Researcher: Which surface of the target does this nanobody cover? The target is large ribosomal subunit protein uL22: MEAKAIGKYFRISAMKLRKVINLIREMSVSDALAILKVMPNKGARIAFKVIHSARANFKDVNREVSADGLVIKSICADEAPVLKRFLPRARGRADMMRKQNAHLTVVVALPAPEEKK

The starting nanobody, numbered sequentially along its chain, is: QVQLQESGGGLVQPGGSLRLSCAASGFTEDIGIMGWFRQAPGKEREFVAASIPLIGKTNYADSVKGRFTISTDNAKNTVYLQMNSLNSGDTAVYYCAAADNYSRFRNRPSKYDYWGQGTQVTVSS

Predicted structure:
Amino acid sequence: MEAKAIGKYFRISAMKLRKVINLIREMSVSDALAILKVMPNKGARIAFKVIHSARANFKDVNREVSADGLVIKSICADEAPVLKRFLPRARGRADMMRKQNAHLTVVVALPAPEEKK
Amino acid sequence: QVQLQESGGGLVQPGGSLRLSCAASGFTEDIGIMGWFRQAPGKEREFVAASIPLIGKTNYADSVKGRFTISTDNAKNTVYLQMNSLNSGDTAVYYCAAADNYSRFRNRPSKYDYWGQGTQVTVSS
Repeated sequence: MEAKAIGKYFRISAMKLRKVINLIREMSVSDALAILKVMPNKGARIAFKVIHSARANFKDVNREVSADGLVIKSICADEAPVLKRFLPRARGRADMMRKQNAHLTVVVALPAPEEKK
Repeated sequence: QVQLQESGGGLVQPGGSLRLSCAASGFTEDIGIMGWFRQAPGKEREFVAASIPLIGKTNYADSVKGRFTISTDNAKNTVYLQMNSLNSGDTAVYYCAAADNYSRFRNRPSKYDYWGQGTQVTVSS
């Protein structure tokens, strides 16, 4: 049993987002959310949102199954295409059109059966 | 450079108590995981206890549950191991270990990046 959530076009580089998600890979969902909640950075807030959504998606599909044992099965940040926008252009504002964006994909699952711990 | 310094080892009678300390220095960011391992002569290094200091989560080997308590002082980057009800099976060199990544909250030595020099604990009858 597993569930997925995708957040798209977050205003952050994929590299910065990877620094955050690499810290919490393979953790339980509950531990990851607890850590992300207290980290003082934007990547942590983004990761929190998408992981929380994946857990909520699991609960929606598996209403009679507890989500307490969920672990992060996979978590990936991908570079999003640069968004092109038509803006009312004042001279000297070109740098706003090149902001990097990222997509974050989270898969949560119940762990495979283990003999111990 | 990251350094871990254990202290508090020594000789104790069965049923006695000791408190080990491990001071960490040289980290440029928060320590992710701190833990304790031990190695008796002729045996492999085994897991004792670990903590994620940021959220207060702890994990213990079955052989020490209820007798040992890991705690941390985040302001001092120091982890403690309170050892109660010691028996001869607890005789070993105790090592402090750390990793700067929370995803390494595991009971295997290979998941820890930094190690102390060890402190001897001897429980003699």

Modeller: It covers two helical stretches and the loop between them. The target's Leu23, Met27, Ala34, Ile35 and Val38 form a hydrophobic patch, flanked by the acidic Glu26 and Asp31, and the binder meets it with CDR2 and CDR3. All structures and binding outcomes here are computed from a model's assessment of the interface, not measured.

Researcher: What do p.Asn101Pro and p.Arg106Trp do in the binder's CDR3?

Modeller: Predicted binding is weaker than for the starting design, which remains the template, meaning the best design so far. Asn101 rests against target Leu23 and Arg106 forms a salt bridge with target Glu26, whereas the variant has no reliable placement. Either a constrained backbone or the lost charge could be responsible.

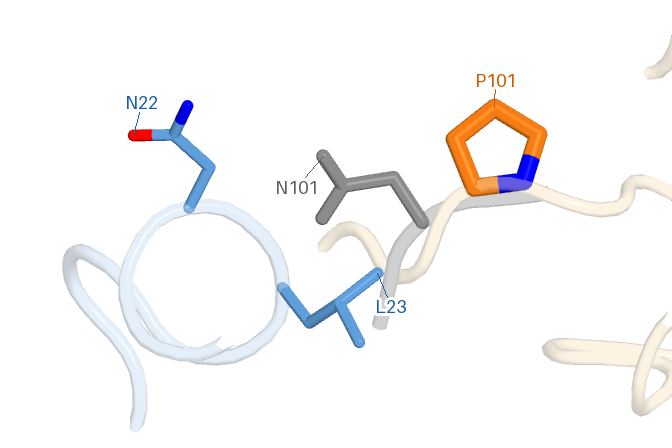
The replacement p.Asn101Pro, with the old side chain gray, the new one orange, and target Asn22 and Leu23 blue. Each close-up shows one of several predicted models, with close polar atoms joined by dashes; the text counts only contacts that most of the models share.

Researcher: And p.Ile52Tyr with p.Tyr102Gln?

Modeller: The pair comes out behind in the prediction. Ile52 in CDR2 grazes target Met27 and Ile35, while Tyr102 covers both and Leu23, with which it shares a backbone hydrogen bond. The variant's position is uncertain; glutamine may be too polar for this patch.

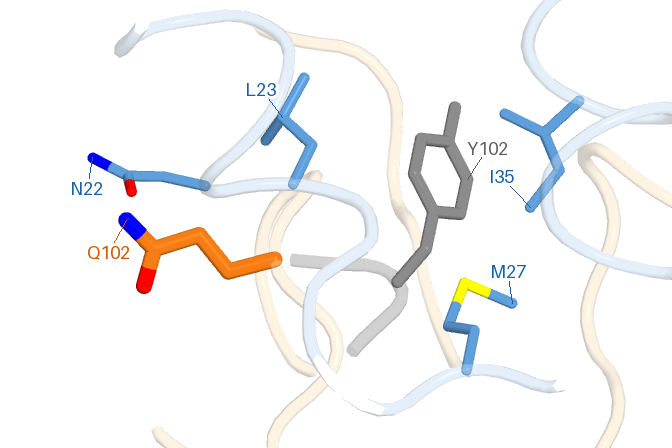
The replacement p.Tyr102Gln, overlaid on the earlier pose, with target Leu23, Met27 and Ile35.

Researcher: How does p.Ile55Phe fare?

Modeller: Predicted affinity falls. Ile55 in CDR2 fits against Ala34 and Ile35 on a target helix. With phenylalanine no dependable pose emerges, perhaps because the ring is too bulky there.

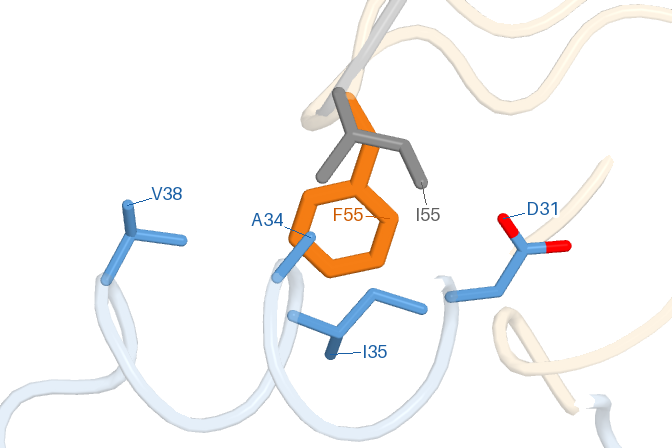
The replacement p.Ile55Phe, overlaid on the earlier pose, with target Ala34 and Ile35.

Researcher: What about p.Tyr102Pro with p.Ser103Tyr?

Modeller: This variant is inferior by the score. Both original residues make backbone hydrogen bonds with target Leu23, and the new contacts are unresolved. Proline lacks both an aromatic ring and an amide hydrogen, which may matter, but the added tyrosine could also interfere.

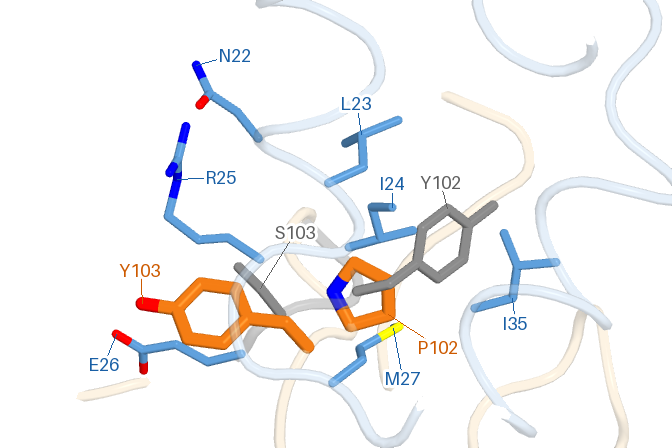
The replacements p.Tyr102Pro and p.Ser103Tyr, with target Leu23, Glu26, Met27 and Ile35.

Researcher: And p.Leu54Tyr with p.Tyr102Phe?

Modeller: Predicted binding is stronger, and both enter the template. Leu54 in CDR2 contacts target Val38, and Tyr54 reaches Ile35 as well. Phe102 keeps the backbone bond and its contacts with target Leu23, Met27 and Ile35. Nearby, binder Ser103 and Arg104 gain hydrogen bonds to target Glu26. A broader side chain at 54 and a less polar one at 102 plausibly suit the patch, though this trial cannot separate them.

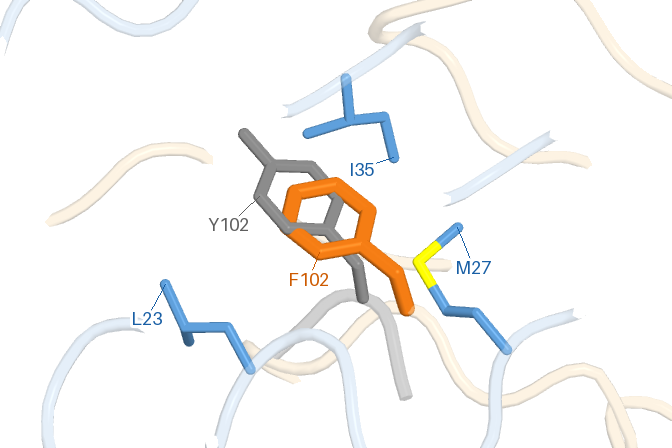
The replacement p.Tyr102Phe, with target Leu23, Met27 and Ile35.

Researcher: What follows from p.Lys57Glu?

Modeller: Predicted affinity falls sharply. Lys57 in CDR2 forms a salt bridge with target Asp31. Glutamate would put two negative charges together, a likely reason the variant finds no convincing pose.

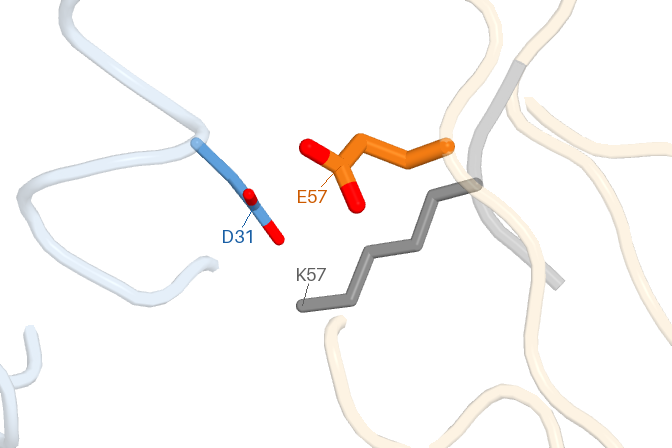
The replacement p.Lys57Glu, with target Asp31.

Researcher: And from p.Asn101Lys?

Modeller: It comes out far ahead in the prediction and joins the template. Lysine lies against target Leu23, as asparagine does. Elsewhere, binder Tyr54 and Phe102 gain contact with target Met39, while binder Phe105 eases off target Glu26. The aromatic rings may be better seated, but the contacts at 101 itself do not explain the gain.

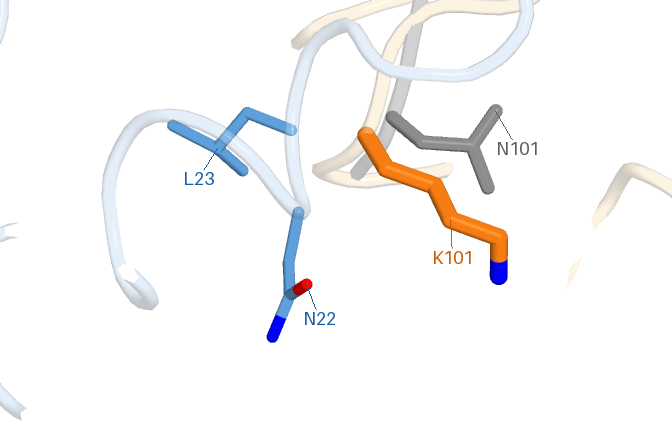
The replacement p.Asn101Lys, with target Asn22 and Leu23.

Researcher: How do p.Phe102Tyr and p.Arg104Met compare with that template?

Modeller: Predicted binding is much weaker. Phe102 now nestles among target Leu23, Ile24, Met27, Ile35 and Met39. Arg104 hydrogen-bonds to the backbone of target Glu26, lies along Met27 and Val71, and pairs with Glu115. The variant cannot be placed reliably; the added hydroxyl and the lost charge are both suspects.

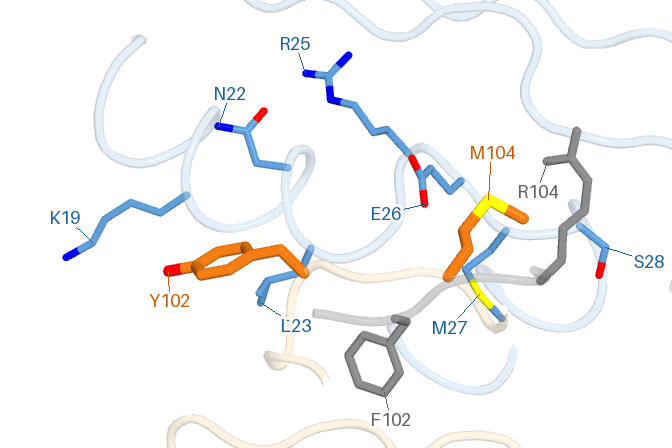
The replacements p.Phe102Tyr and p.Arg104Met, overlaid on the earlier pose, with target Leu23, Glu26 and Met27.

Researcher: What about p.Ile52Leu with p.Lys101Asn?

Modeller: They come out far behind in the prediction. Ile52 brushes target Met27 and Ile35 and Lys101 meets target Leu23, while the variant's contacts are uncertain. Restoring asparagine undoes a large gain, which probably contributes, though leucine may too.

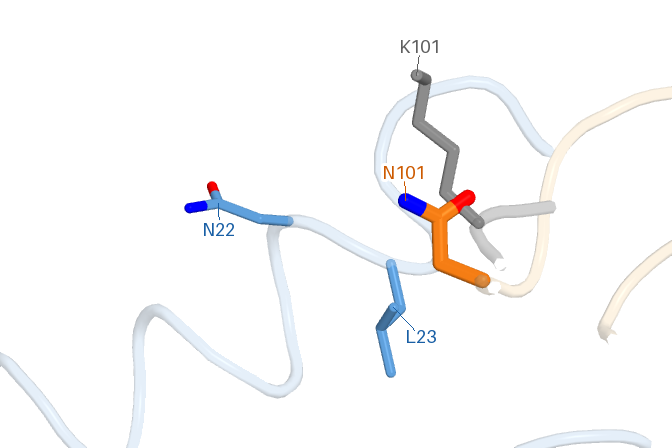
The replacement p.Lys101Asn, overlaid on the earlier pose, with target Asn22 and Leu23.

Researcher: And p.Phe102Tyr with p.Arg104Asn?

Modeller: Predicted affinity falls steeply, and no trustworthy pose remains. Asparagine is neutral and probably too short to reproduce arginine's contacts with target Val71 and Glu115. Its effect is entangled with that of a hydroxyl facing the hydrophobic patch.

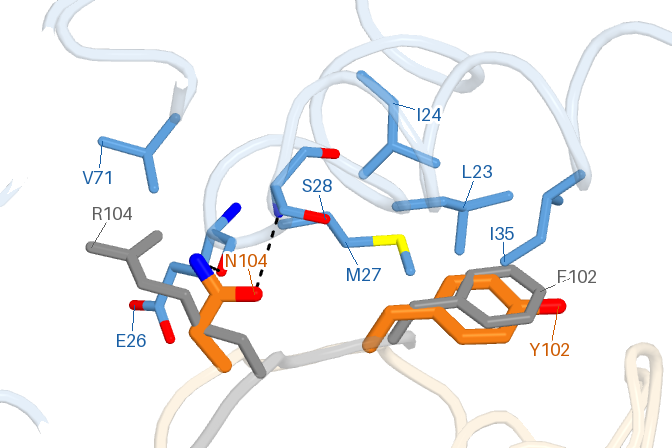
The replacements p.Phe102Tyr and p.Arg104Asn, with target Leu23, Glu26, Met27 and Val71.

Researcher: What do p.Pro53Ala and p.Lys101Ser give?

Modeller: A design far inferior by the score, with no settled placement. Pro53 has no consistent target contact but may shape CDR2, and serine offers less surface than lysine to target Leu23. Either could matter.

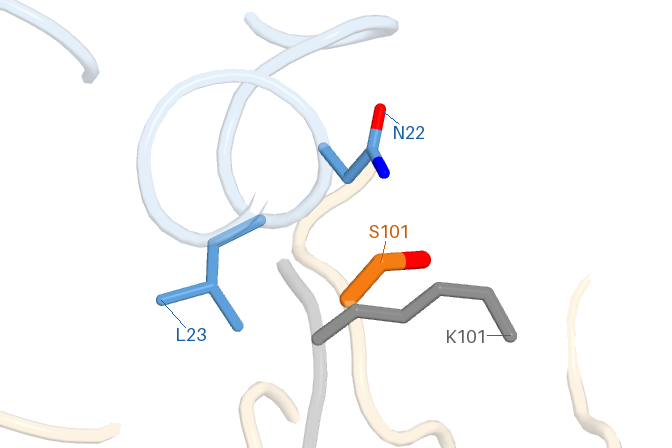
The replacement p.Lys101Ser, with target Asn22 and Leu23.

Researcher: And p.Ser103Gly alone?

Modeller: Predicted binding is far weaker. Ser103 hydrogen-bonds to target Glu26, and the glycine variant has no clear pose. Removing the hydroxyl may cost that bond while also loosening CDR3.

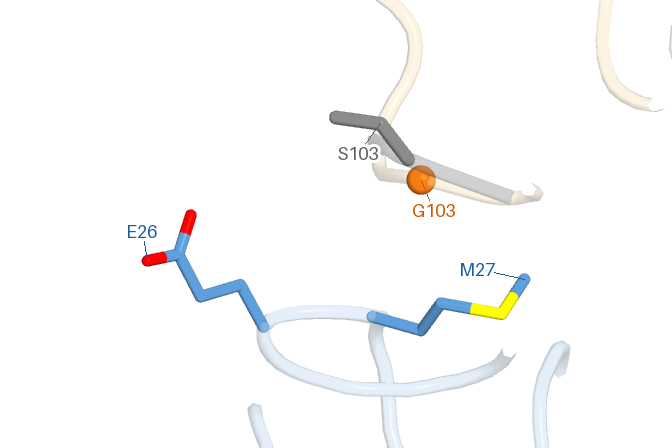
The replacement p.Ser103Gly, with target Glu26 and Met27.

Researcher: How does the trial of p.Asn59Glu with p.Arg104Trp go?

Modeller: The variant comes out far behind in the prediction, its position unresolved. Asn59 in CDR2 has no regular target partner. Tryptophan lacks the charge and flexibility with which Arg104 seems to span target Glu26, Val71 and Glu115, but its effect is not isolated.

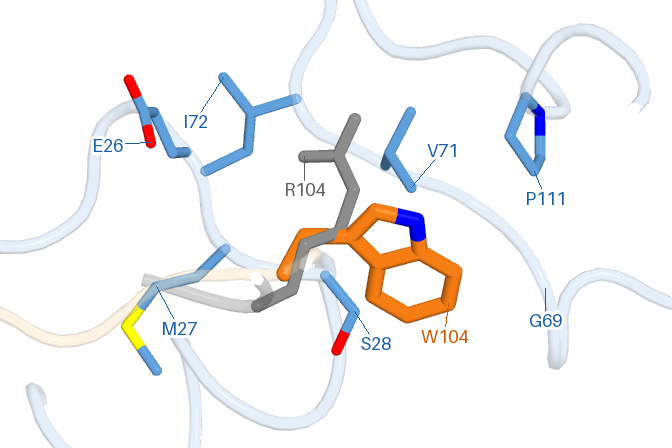
The replacement p.Arg104Trp, with target Glu26, Met27 and Val71.

Researcher: And p.Phe102Trp with p.Phe105Arg?

Modeller: There is a large fall in predicted affinity. Phe102 sits within the hydrophobic patch, whereas Phe105 only skims target Glu26 and Glu115. Tryptophan may be too large, but without a dependable pose or separate trials that is conjecture.

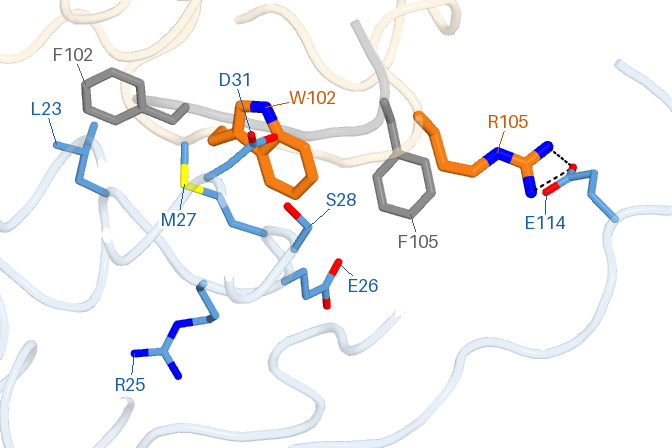
The replacements p.Phe102Trp and p.Phe105Arg, with target Leu23, Glu26 and Met27.

Researcher: What does p.Phe102Tyr do by itself?

Modeller: Predicted binding is much weaker. The residue loses its hydrophobic contacts and its backbone bond to target Leu23, and lies against target Lys19 instead. Tyrosine does occupy the patch in the starting design, so the hydroxyl seems poorly tolerated in this template's closer fit, which includes target Ile24 and Met39.

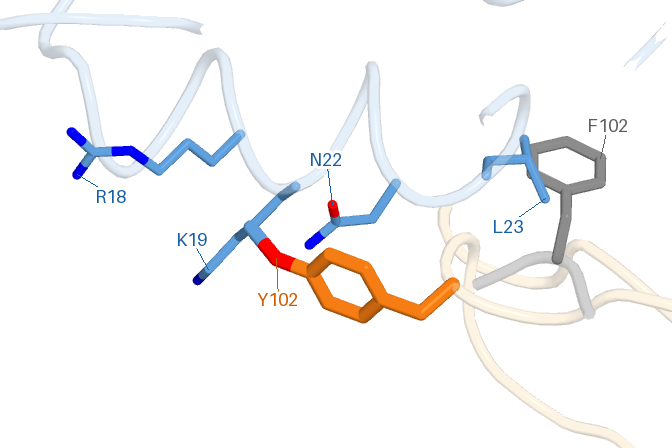
The replacement p.Phe102Tyr, with the old binder overlaid on the new pose, and target Lys19 and Leu23.

Researcher: And p.Lys57His?

Modeller: It is inferior by the score. A hydrogen bond to target Asp31 replaces the salt bridge. Histidine is mostly neutral, so this loss, alongside the larger one with glutamate, suggests a preference for positive charge.

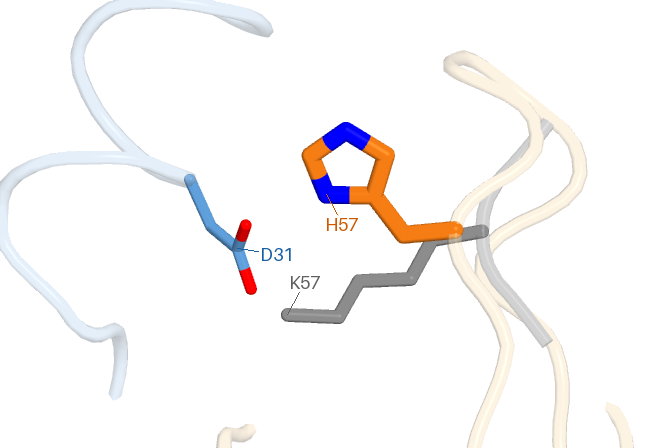
The replacement p.Lys57His, with target Asp31.

Researcher: What about p.Asn107His with p.Lys111Arg in CDR3?

Modeller: Predicted affinity rises, and the template takes both. Either residue at 107 only grazes target Lys117. Arg111 keeps lysine's salt bridge with target Glu26 and also presses against that residue, as binder Phe105 does again. Arginine's broad, flat charged group may help, although the two replacements are not separated.

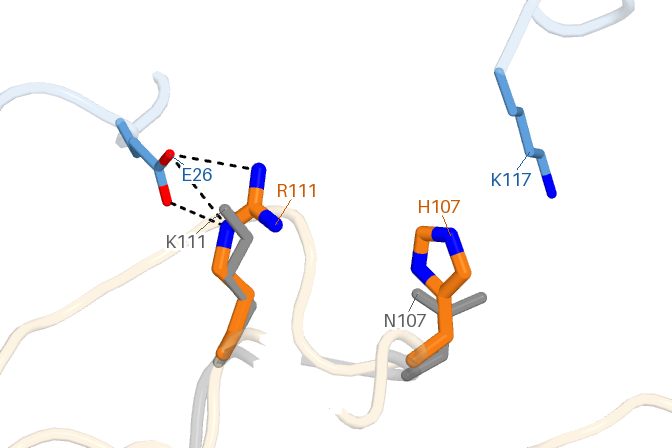
The replacements p.Lys111Arg and p.Asn107His, with target Glu26 and Lys117.

Researcher: And p.Ile52Met with p.Pro53Ala?

Modeller: The pair comes out far behind in the prediction. Position 52 trades a faint contact with target Met27 for one with Ile35, and 53 still has no stable partner. However, binder Tyr54 and Phe102 lose target Met39, and Phe102 also loses target Ile24. This part of CDR2 may position the rings indirectly.

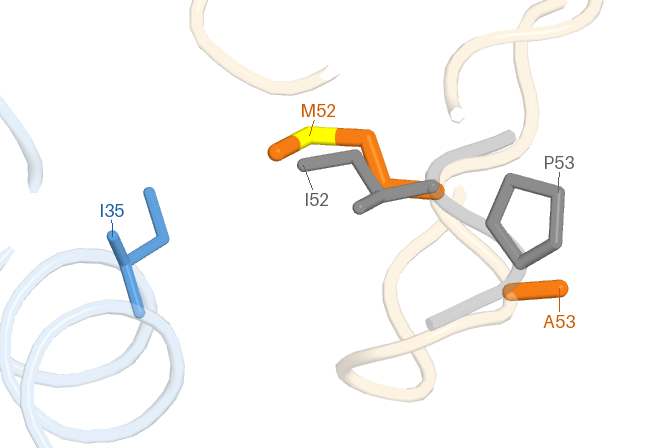
The replacements p.Ile52Met and p.Pro53Ala, with the old binder overlaid on the new pose, and target Ile35.

Researcher: Which design is best overall?

Modeller: The template carrying p.Leu54Tyr, p.Asn101Lys, p.Tyr102Phe, p.Asn107His and p.Lys111Arg. Its interface is modelled with confidence, and its predicted binding is far stronger than at the start. Its sequence is: QVQLQESGGGLVQPGGSLRLSCAASGFTEDIGIMGWFRQAPGKEREFVAASIPYIGKTNYADSVKGRFTISTDNAKNTVYLQMNSLNSGDTAVYYCAAADKFSRFRHRPSRYDYWGQGTQVTVSS

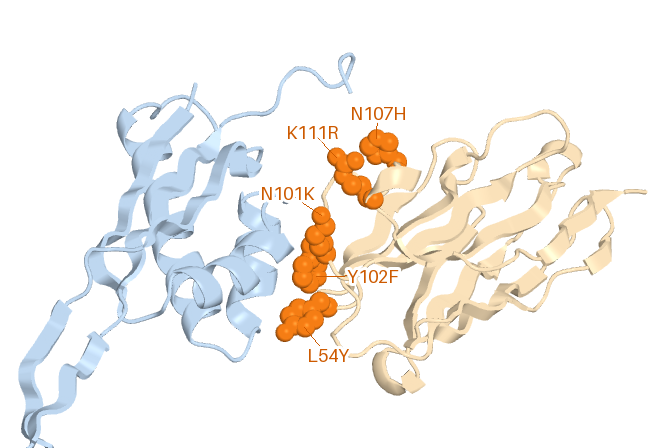
The final complex, with the target pale blue, the binder pale orange, and side chains that differ from the start as orange spheres.

Researcher: So what does this target want from a binder?

Modeller: The predictions favor a hydrophobic centre with positive charges at its edges. In the centre, binder Phe102 covers the target patch from Leu23 to Met39 and makes a backbone bond to Leu23, while aromatic Tyr54 and branched Ile55 cover the helix around target Ile35. At the edges, binder Lys57 pairs with target Asp31, and binder Ser103, Arg104, Phe105 and Arg111 surround target Glu26 with hydrogen bonds, close contact and a salt bridge. Lysine is also favored at binder position 101, for unclear reasons.

Single replacements in the binder argue against tyrosine at 102 in the improved interface, phenylalanine at 55, glycine at 103, and losing the positive charge at 57. Paired replacements suggest, less firmly, keeping Arg104 and leaving Ile52 and Pro53 alone, even though those two make little or no contact with the target.